Nanobody design against a Streptomyces nuclear transport factor 2 family protein

Target sequence, possibly one domain of the protein: MTVEDFSEVTLRRQRVANDAMYAGDPEPFMAMWSRSEDVSLFGAFGPCKTGWPALSEVFRWVGGRFSNGAMRTEFEVVHAGTELAYTVGYERGELSVDGGPVGPVAIRVTQMYRAEEGQWRLIHRHGDFAPVDESPGR

Starting nanobody, numbered sequentially along the chain: QVQLVESGGGLVQVGGSLRLSCVVSGSVSSIKVMGWYRQAPGKRREMVADILGGGDTGYAGSVKGRFTISRDNAKKTSYLQMNNVKPEDTGVYYCRLISSGGYWGQGTQVTVSS

Modelled complex:
């Protein structure tokens, strides 16, 4: 079975899903996930969970908190092998959380995908808010 | 041995237009994402626009509606059309190719004069 092209199909679907999530609708994002027991989340808003039932509860909760999102994915790495793919980058823009004022948000995001039934399905997301960069700057 | 060469930078008046080009040369197995970034003096490099392999585009909020990214896959070229430019658009503009890692061009200066 031939898997869909990662950068032409999957990443486009990911952007549609992210737009919906940051507008308060998690369902397109959730539809991208594998339903297997080996999925995992280290969530930027706190939850660290494994297994689809737990992940789905988190996504409905966190998605319900979002509104008025103008968010965009900025890629640093895009890699697709035959069975695994991953992206590293940022989800960055402006967002309202829990009905609060719209404000700037930058989440560092790593996502891993597995080829399943001709699609790239999400199996892992790690998101966090970066600490202040203490490295020697220029 | 992948090289990215930007062109089209220069001086432009506020409210004017400028078109940047980026040509990718060398052996690249797959071009997944092409992007344009900019850096003003003393500031971090920021993403301006990108375009996926299938043509889907994304823009920074500060340029949305004014800038348009496009690509010609046959020519391995990305374009950034900058319209209605503002003083804050001044900076060095870098082309980036994201395949499995990232490649950067050397940059082209855009200066918006009042």
């Amino acid at each position: 079975m031939t898997v869909e092209d990662f950068s032409e199909v999957t990443l486009r679907r990911q952007r549609v899903a992210n737009d919906a999530m940051y507008a308060g609708d998690p369902e397109p994002f959730m539809a991208m996930w594998s339903r297997s027991e080996d999925v995992s989340l280290f969530g930027a808003f706190g939850p660290c969970k494994t297994g689809w039932p737990a992940l789905s509860e988190v996504f409905r909760w966190v998605g319900g908190r979002f509104s008025n999102g103008a968010m965009r994915t900025e890629f640093e790495v895009v890699h697709a092998g035959t069975e695994l793919a991953y992206t590293v980058g940022y989800e960055r823009g402006e967002l309202s959380v829990d009905g609060g004022p719209v404000g700037p948000v930058a989440i560092r995001v790593t996502q891993m995908y597995r080829a399943e039934e001709g699609q790239w399905r999400l199996i892992h997301r790690h998101g966090d808010f970066a600490p202040v960069d203490e490295s020697p700057g220029r | 041995q992948v090289q990215l060469v930007e062109s089209g930078g220069g001086l432009v008046q506020v409210g004017g237009s400028l078109r940047l080009s980026c040509v990718v040369s060398g052996s690249v197995s797959s071009i997944k994402v092409m992007g344009w970034y900019r850096q003003a003096p003393g500031k971090r490099r920021e993403m301006v626009a990108d375009i996926l392999g299938g043509g889907d585009t994304g823009y920074a909020g500060s340029v949305k509606g004014r800038f348009t990214i496009s690509r010609d896959n046959a020519k391995k070229t990305s374009y950034l059309q900058m319209n209605n430019v503002k003083p804050e658009d001044t900076g060095v503009y870098y082309c980036r190719l994201i395949s499995s890692g990232g490649y950067w061009g050397q940059g082209t200066q855009v200066t918006v004069s009042s």

Nothing was tested at the bench, so all structures and effects on binding here are computed predictions.

Step 1. The CDR3 edit S99N was expected neither to help nor to hurt. Serine had only grazed target V78, and the slightly larger asparagine did the same, so this position seemed to contribute little. A hydrogen bond from binder R96 to the backbone of target E76 disappeared without evident cost. The starting design remained the parent sequence.

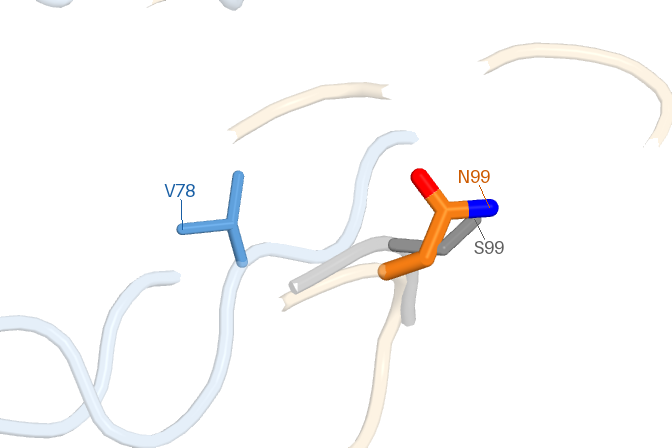
S99N beside target V78, with the old side chain in gray, the new one in orange and target residues in blue. These views use one predicted model apiece and draw its polar contacts as dashes; the text follows the consensus of the predictions, so the two can differ.

Step 2. V33L in CDR1 and S100D in CDR3 together left the design about level by the score. Leucine packed against target F75 as valine had, preserving a nonpolar contact with the aromatic ring. Serine had hydrogen-bonded to target H79, whereas aspartate found no stable partner, and binder M47 lost its contact with target R72. Neither edit was kept.

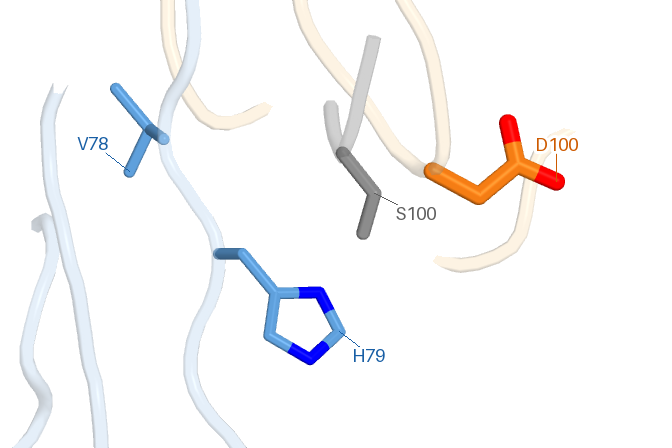
S100D with target V78 and H79.

Step 3. I98Y, in CDR3, gave a far poorer predicted binder. Isoleucine had rested on F75 and V77, two hydrophobic residues of a target strand. With tyrosine, the nanobody could not be placed reliably on the target. A long, rigid ring probably did not fit where the compact branched chain had, and I98 was retained.

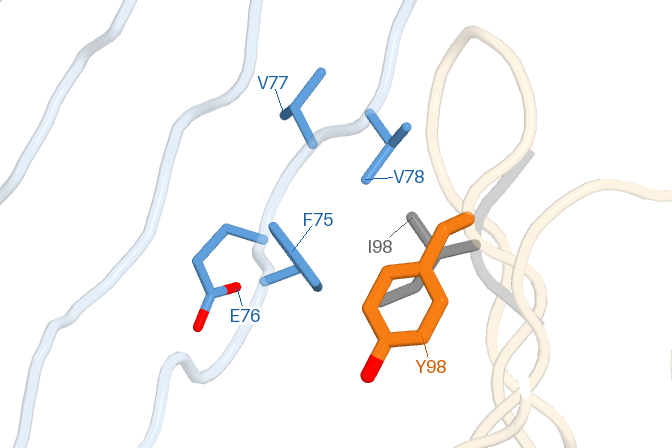
I98Y with target F75, E76, V77 and V78.

Step 4. The CDR2 edit D50P was expected to hurt severely and was discarded. Aspartate had formed a salt bridge with R15 on the target's helix, and the variant had no dependable binding arrangement. Proline removes the charge, but it also restricts the backbone and lacks an amide hydrogen, so it may have distorted the start of CDR2.

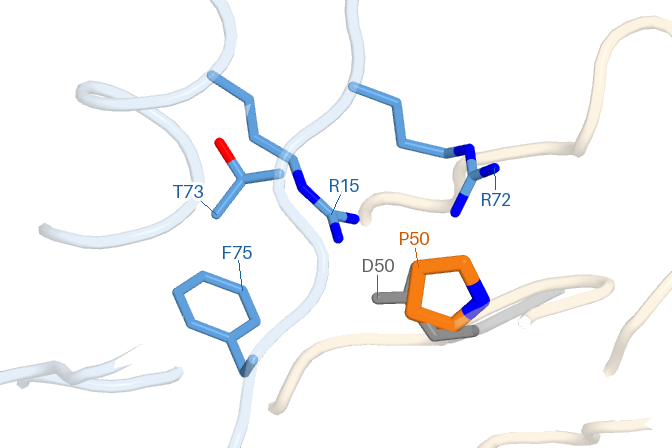
D50P laid onto the earlier design's pose, with target R15, R72, T73 and F75.

Step 5. With T57I in CDR2, predicted binding was essentially unchanged. Threonine and isoleucine both branch close to the backbone, and each only brushed target R15. Elsewhere, binder R44 met target R92, binder I98 met target E76, and the backbone of binder G54 bonded to target R12. These additions brought no clear benefit, and the parent sequence stood.

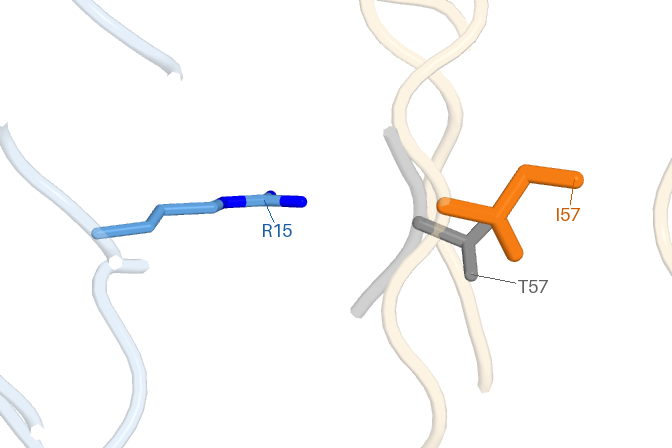
T57I beside target R15.

Step 6. R96Y, in CDR3, was far inferior by the score. Arginine had engaged target E76 twice, through a salt bridge to its side chain and a hydrogen bond to its backbone. Tyrosine cannot supply that charge, and no trustworthy complex emerged. Since the backbone bond had been dispensable in step 1, the charge pair or the shape of arginine probably mattered more. R96 stayed.

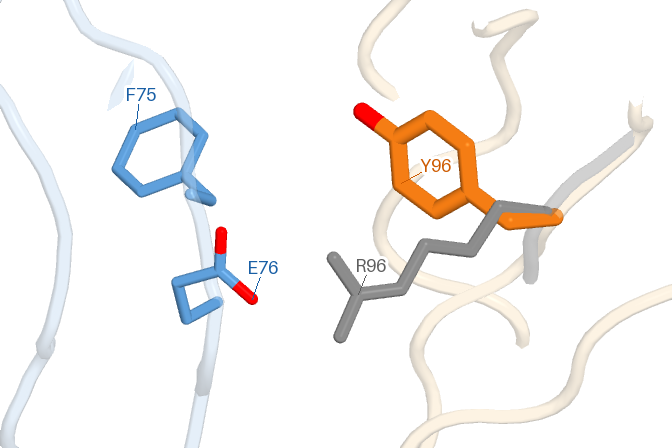
R96Y laid onto the earlier design's pose, with target F75 and E76.

Step 7. Combining L52N in CDR2 with S100R in CDR3 produced a poorer predicted binder, which sat differently on the target. Leucine had packed on target L11 and R15, while asparagine lay against target V16 and hydrogen-bonded to target D19. Arginine at binder position 100 gave up the bond to target H79 and only skimmed target N68. Either the lost hydrophobic contact or the long, charged newcomer could have caused the shift. Both edits were dropped.

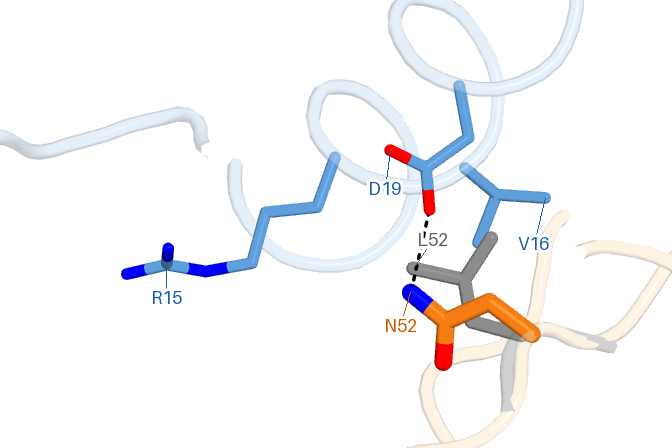
L52N with target R15, V16 and D19, the old binder laid onto the new pose.

Step 8. On its own, S100W was expected to hurt. Tryptophan packed against target H79, but serine's hydrogen bond to that residue was gone. The added surface apparently did not make up for the exchange, suggesting that this CDR3 position was ill suited to a very large side chain. The parent sequence kept its serine.

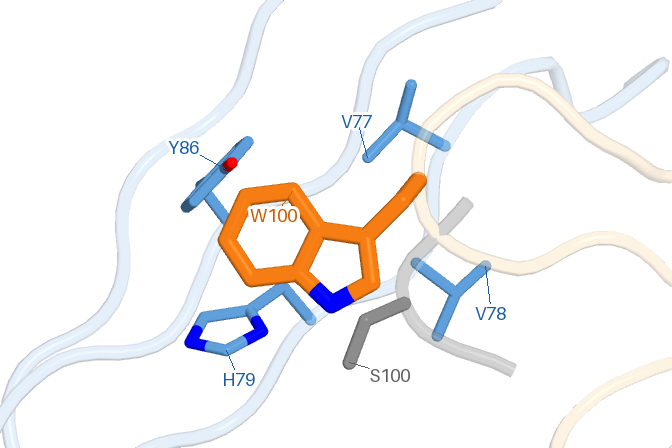
S100W with target V77, V78, H79 and Y86.

Step 9. T57F and S100L together made a predicted binder comparable to the parent sequence. Phenylalanine reached much farther than threonine, packing on target L11, R15 and F75, and its backbone bonded to R15. Leucine made only glancing contact with target V78 and H79. Binder V33 reached target V78, and the backbones of binder G55 and D56 bonded to target R12. However, the salt bridge from binder D50 to target R15 vanished, as did the contacts of binder K32 with target S7 and binder M47 with target R72. Gains and losses may have cancelled, and the pair was set aside.

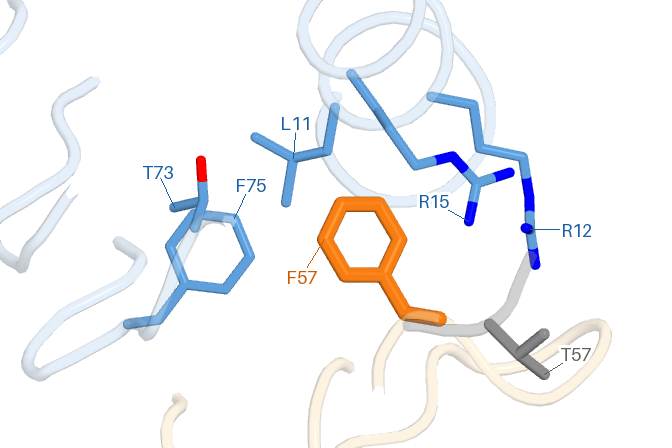
T57F with target L11, R12, R15, T73 and F75.

Step 10. D56A, in CDR2, was superior by the score. Aspartate had lain against target R12 without forming a salt bridge, and alanine kept that contact. Removing a carboxylate that had no good pairing may have lowered the cost of shedding water. Farther away, binder Y37 gained packing on target E74 and binder I98 on target E76, while binder R96 moved its hydrogen bond from the backbone of target E76 to that of F75. This variant became the parent sequence.

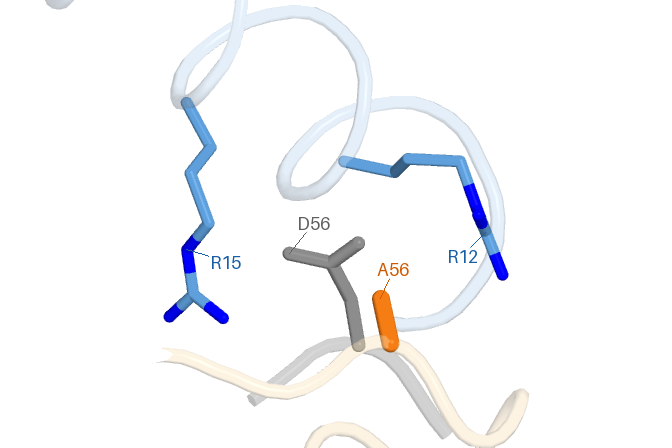
D56A with target R12 and R15.

Step 11. The pair V33Y in CDR1 and G101S in CDR3 was expected to hurt greatly. Tyrosine still packed on target F75, but serine lost the faint contact that glycine had made with target E76. Binder I98 also left E76, and binder S100 lost a backbone-to-backbone hydrogen bond that the parent sequence made with target V78. Hydrogen bonds gained by binder M47 and R96, to target E74 and E76 respectively, did not compensate. Either a bulky ring or the loss of glycine's flexibility could have displaced CDR3, and neither edit was carried forward.

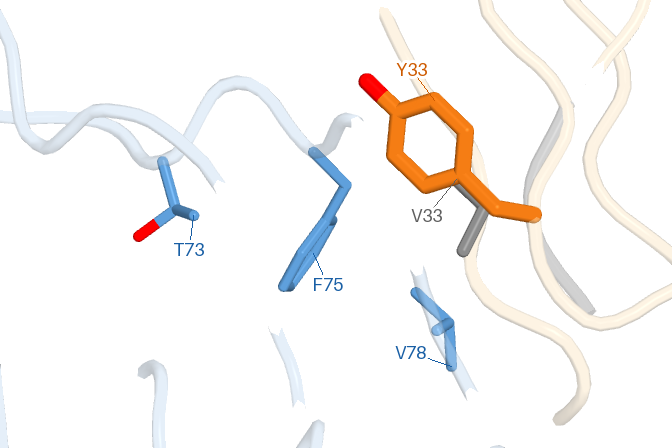
V33Y with target T73, F75 and V78.

Step 12. A far poorer predicted binder resulted from D50F with L52F, both in CDR2. In the parent sequence, aspartate paired with target R15 and leucine packed on target L11, R12 and R15. The variant could not be positioned with any certainty. Two new rings may have crowded the target's helix, although their separate effects were unknown. Both were rejected.

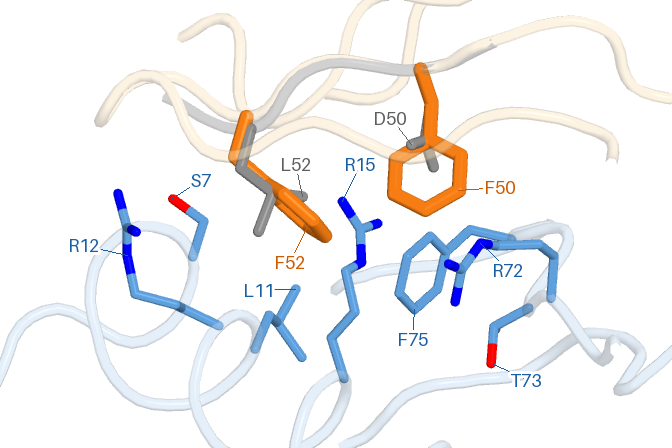
L52F and D50F laid onto the earlier design's pose, with target S7, L11, R12, R15, R72, T73 and F75.

Step 13. T57Y with S100D was expected to help, and the pair entered the parent sequence. Where threonine had hardly reached target R15, tyrosine packed on target L11, R12, R15 and F75, spanning helix and strand. It also hydrogen-bonded to the backbone of L11, which a phenylalanine side chain cannot do, and its own backbone bonded to R15. Aspartate kept serine's backbone bond to target V78 and added packing and a hydrogen bond with target H79. Binder K32 moved from target S7 to the backbone of V78, binder L52 traded target L11 for E8, and binder G53 bonded to E8. The salt bridge of binder D50 was lost again, so its absence alone probably did not explain steps 4 and 12. Neither edit could take sole credit, since neither was tried alone.

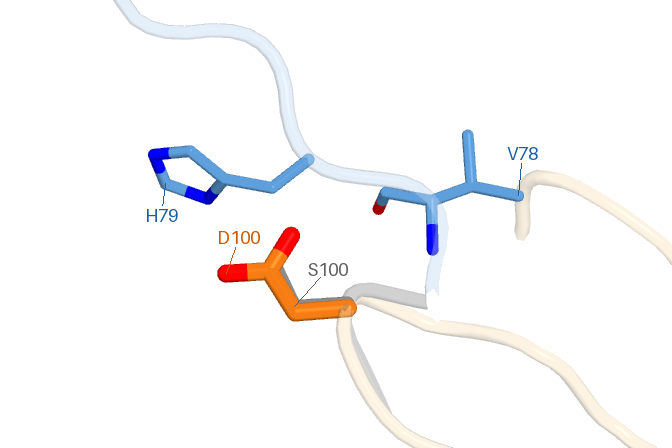
S100D with target V78 and H79.

Step 14. Y59D, in CDR2, yielded a better predicted binder and was adopted into the parent sequence. By this point tyrosine only grazed target R72, and aspartate did likewise. The other change was that binder L52 no longer packed on target E8. A negative charge near an arginine could be favorable at a distance, but no salt bridge formed, and the contacts did not explain the gain.

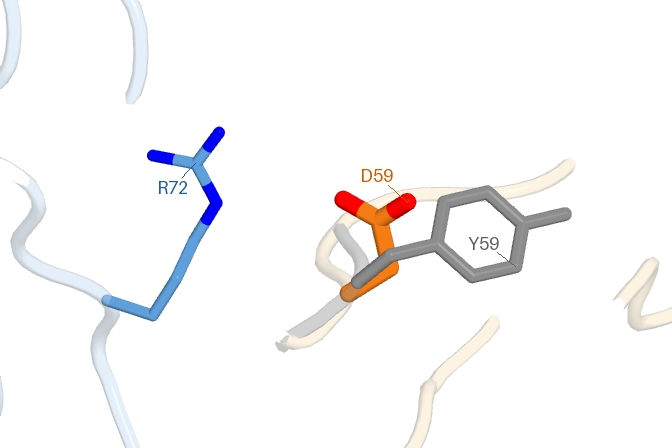
Y59D beside target R72.

Step 15. G55D in CDR2 with I98M in CDR3 was much inferior by the score. Aspartate replaced glycine's backbone bond to target R12 with packing and a salt bridge. Methionine kept isoleucine's packing on target F75 and E76 but not on V77 and V78, though its backbone bonded to V78. Binder K32 left target V78 for a salt bridge with target D5, binder V33 moved from target F75 to V78, and binder D50 regained its pairing with target R15. The new charge pairs apparently could not offset looser packing on the strand or a stiffer CDR2 turn, and both edits were discarded.

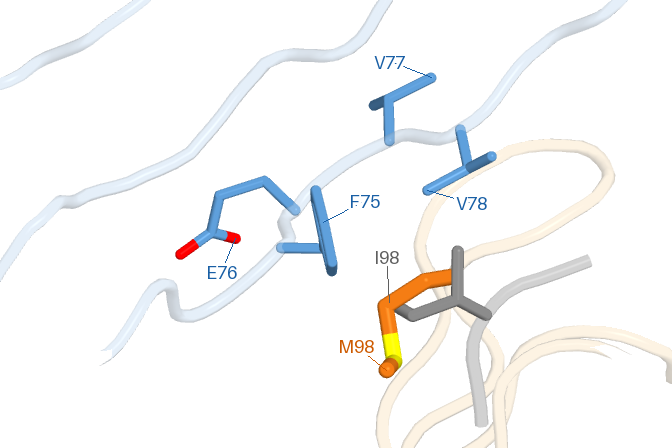
I98M with target F75, E76, V77 and V78.

The best design came from step 14 and carried D56A, T57Y, Y59D and S100D. It was a far better predicted binder than the starting nanobody, and its interface was modelled with confidence.

Final sequence: QVQLVESGGGLVQVGGSLRLSCVVSGSVSSIKVMGWYRQAPGKRREMVADILGGGAYGDAGSVKGRFTISRDNAKKTSYLQMNNVKPEDTGVYYCRLISDGGYWGQGTQVTVSS

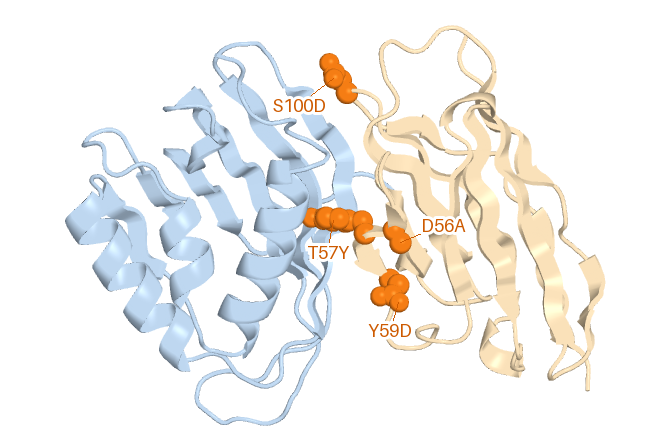
The whole final complex, with the target in pale blue, the binder in pale orange and the side chains that differ from the start as orange spheres.

Along the target's strand from E74 to H79, the predictions favored close packing and backbone pairing. Binder R96 supplied a positive charge for target E76, the branched I98 covered target F75 through V78, and a modest aliphatic residue at binder position 33 met F75. The backbones of binder D100 and G102 bonded to target V78 and E76, while the short polar side chain of D100 reached target H79. Binder K32, Y37 and M47 added contacts around this strand.

At the target's helix, the predictions favored tyrosine at binder position 57, in company with D100, to bridge target L11, R12, R15 and F75. The best design also had leucine at binder position 52 and small residues from 53 to 56, whose backbones bonded to target E8 and R12. Aspartate at binder position 59 was favored for reasons that remained unclear.

The predictions disfavored tyrosine at binder positions 96 and 98, proline at 50 and tryptophan at 100. The pairs L52N with S100R, V33Y with G101S, D50F with L52F, and G55D with I98M were also disfavored, without blame falling on either member alone. Extra salt bridges did not by themselves improve predicted binding, which appeared to depend more on side chains that fitted and kept the backbones close.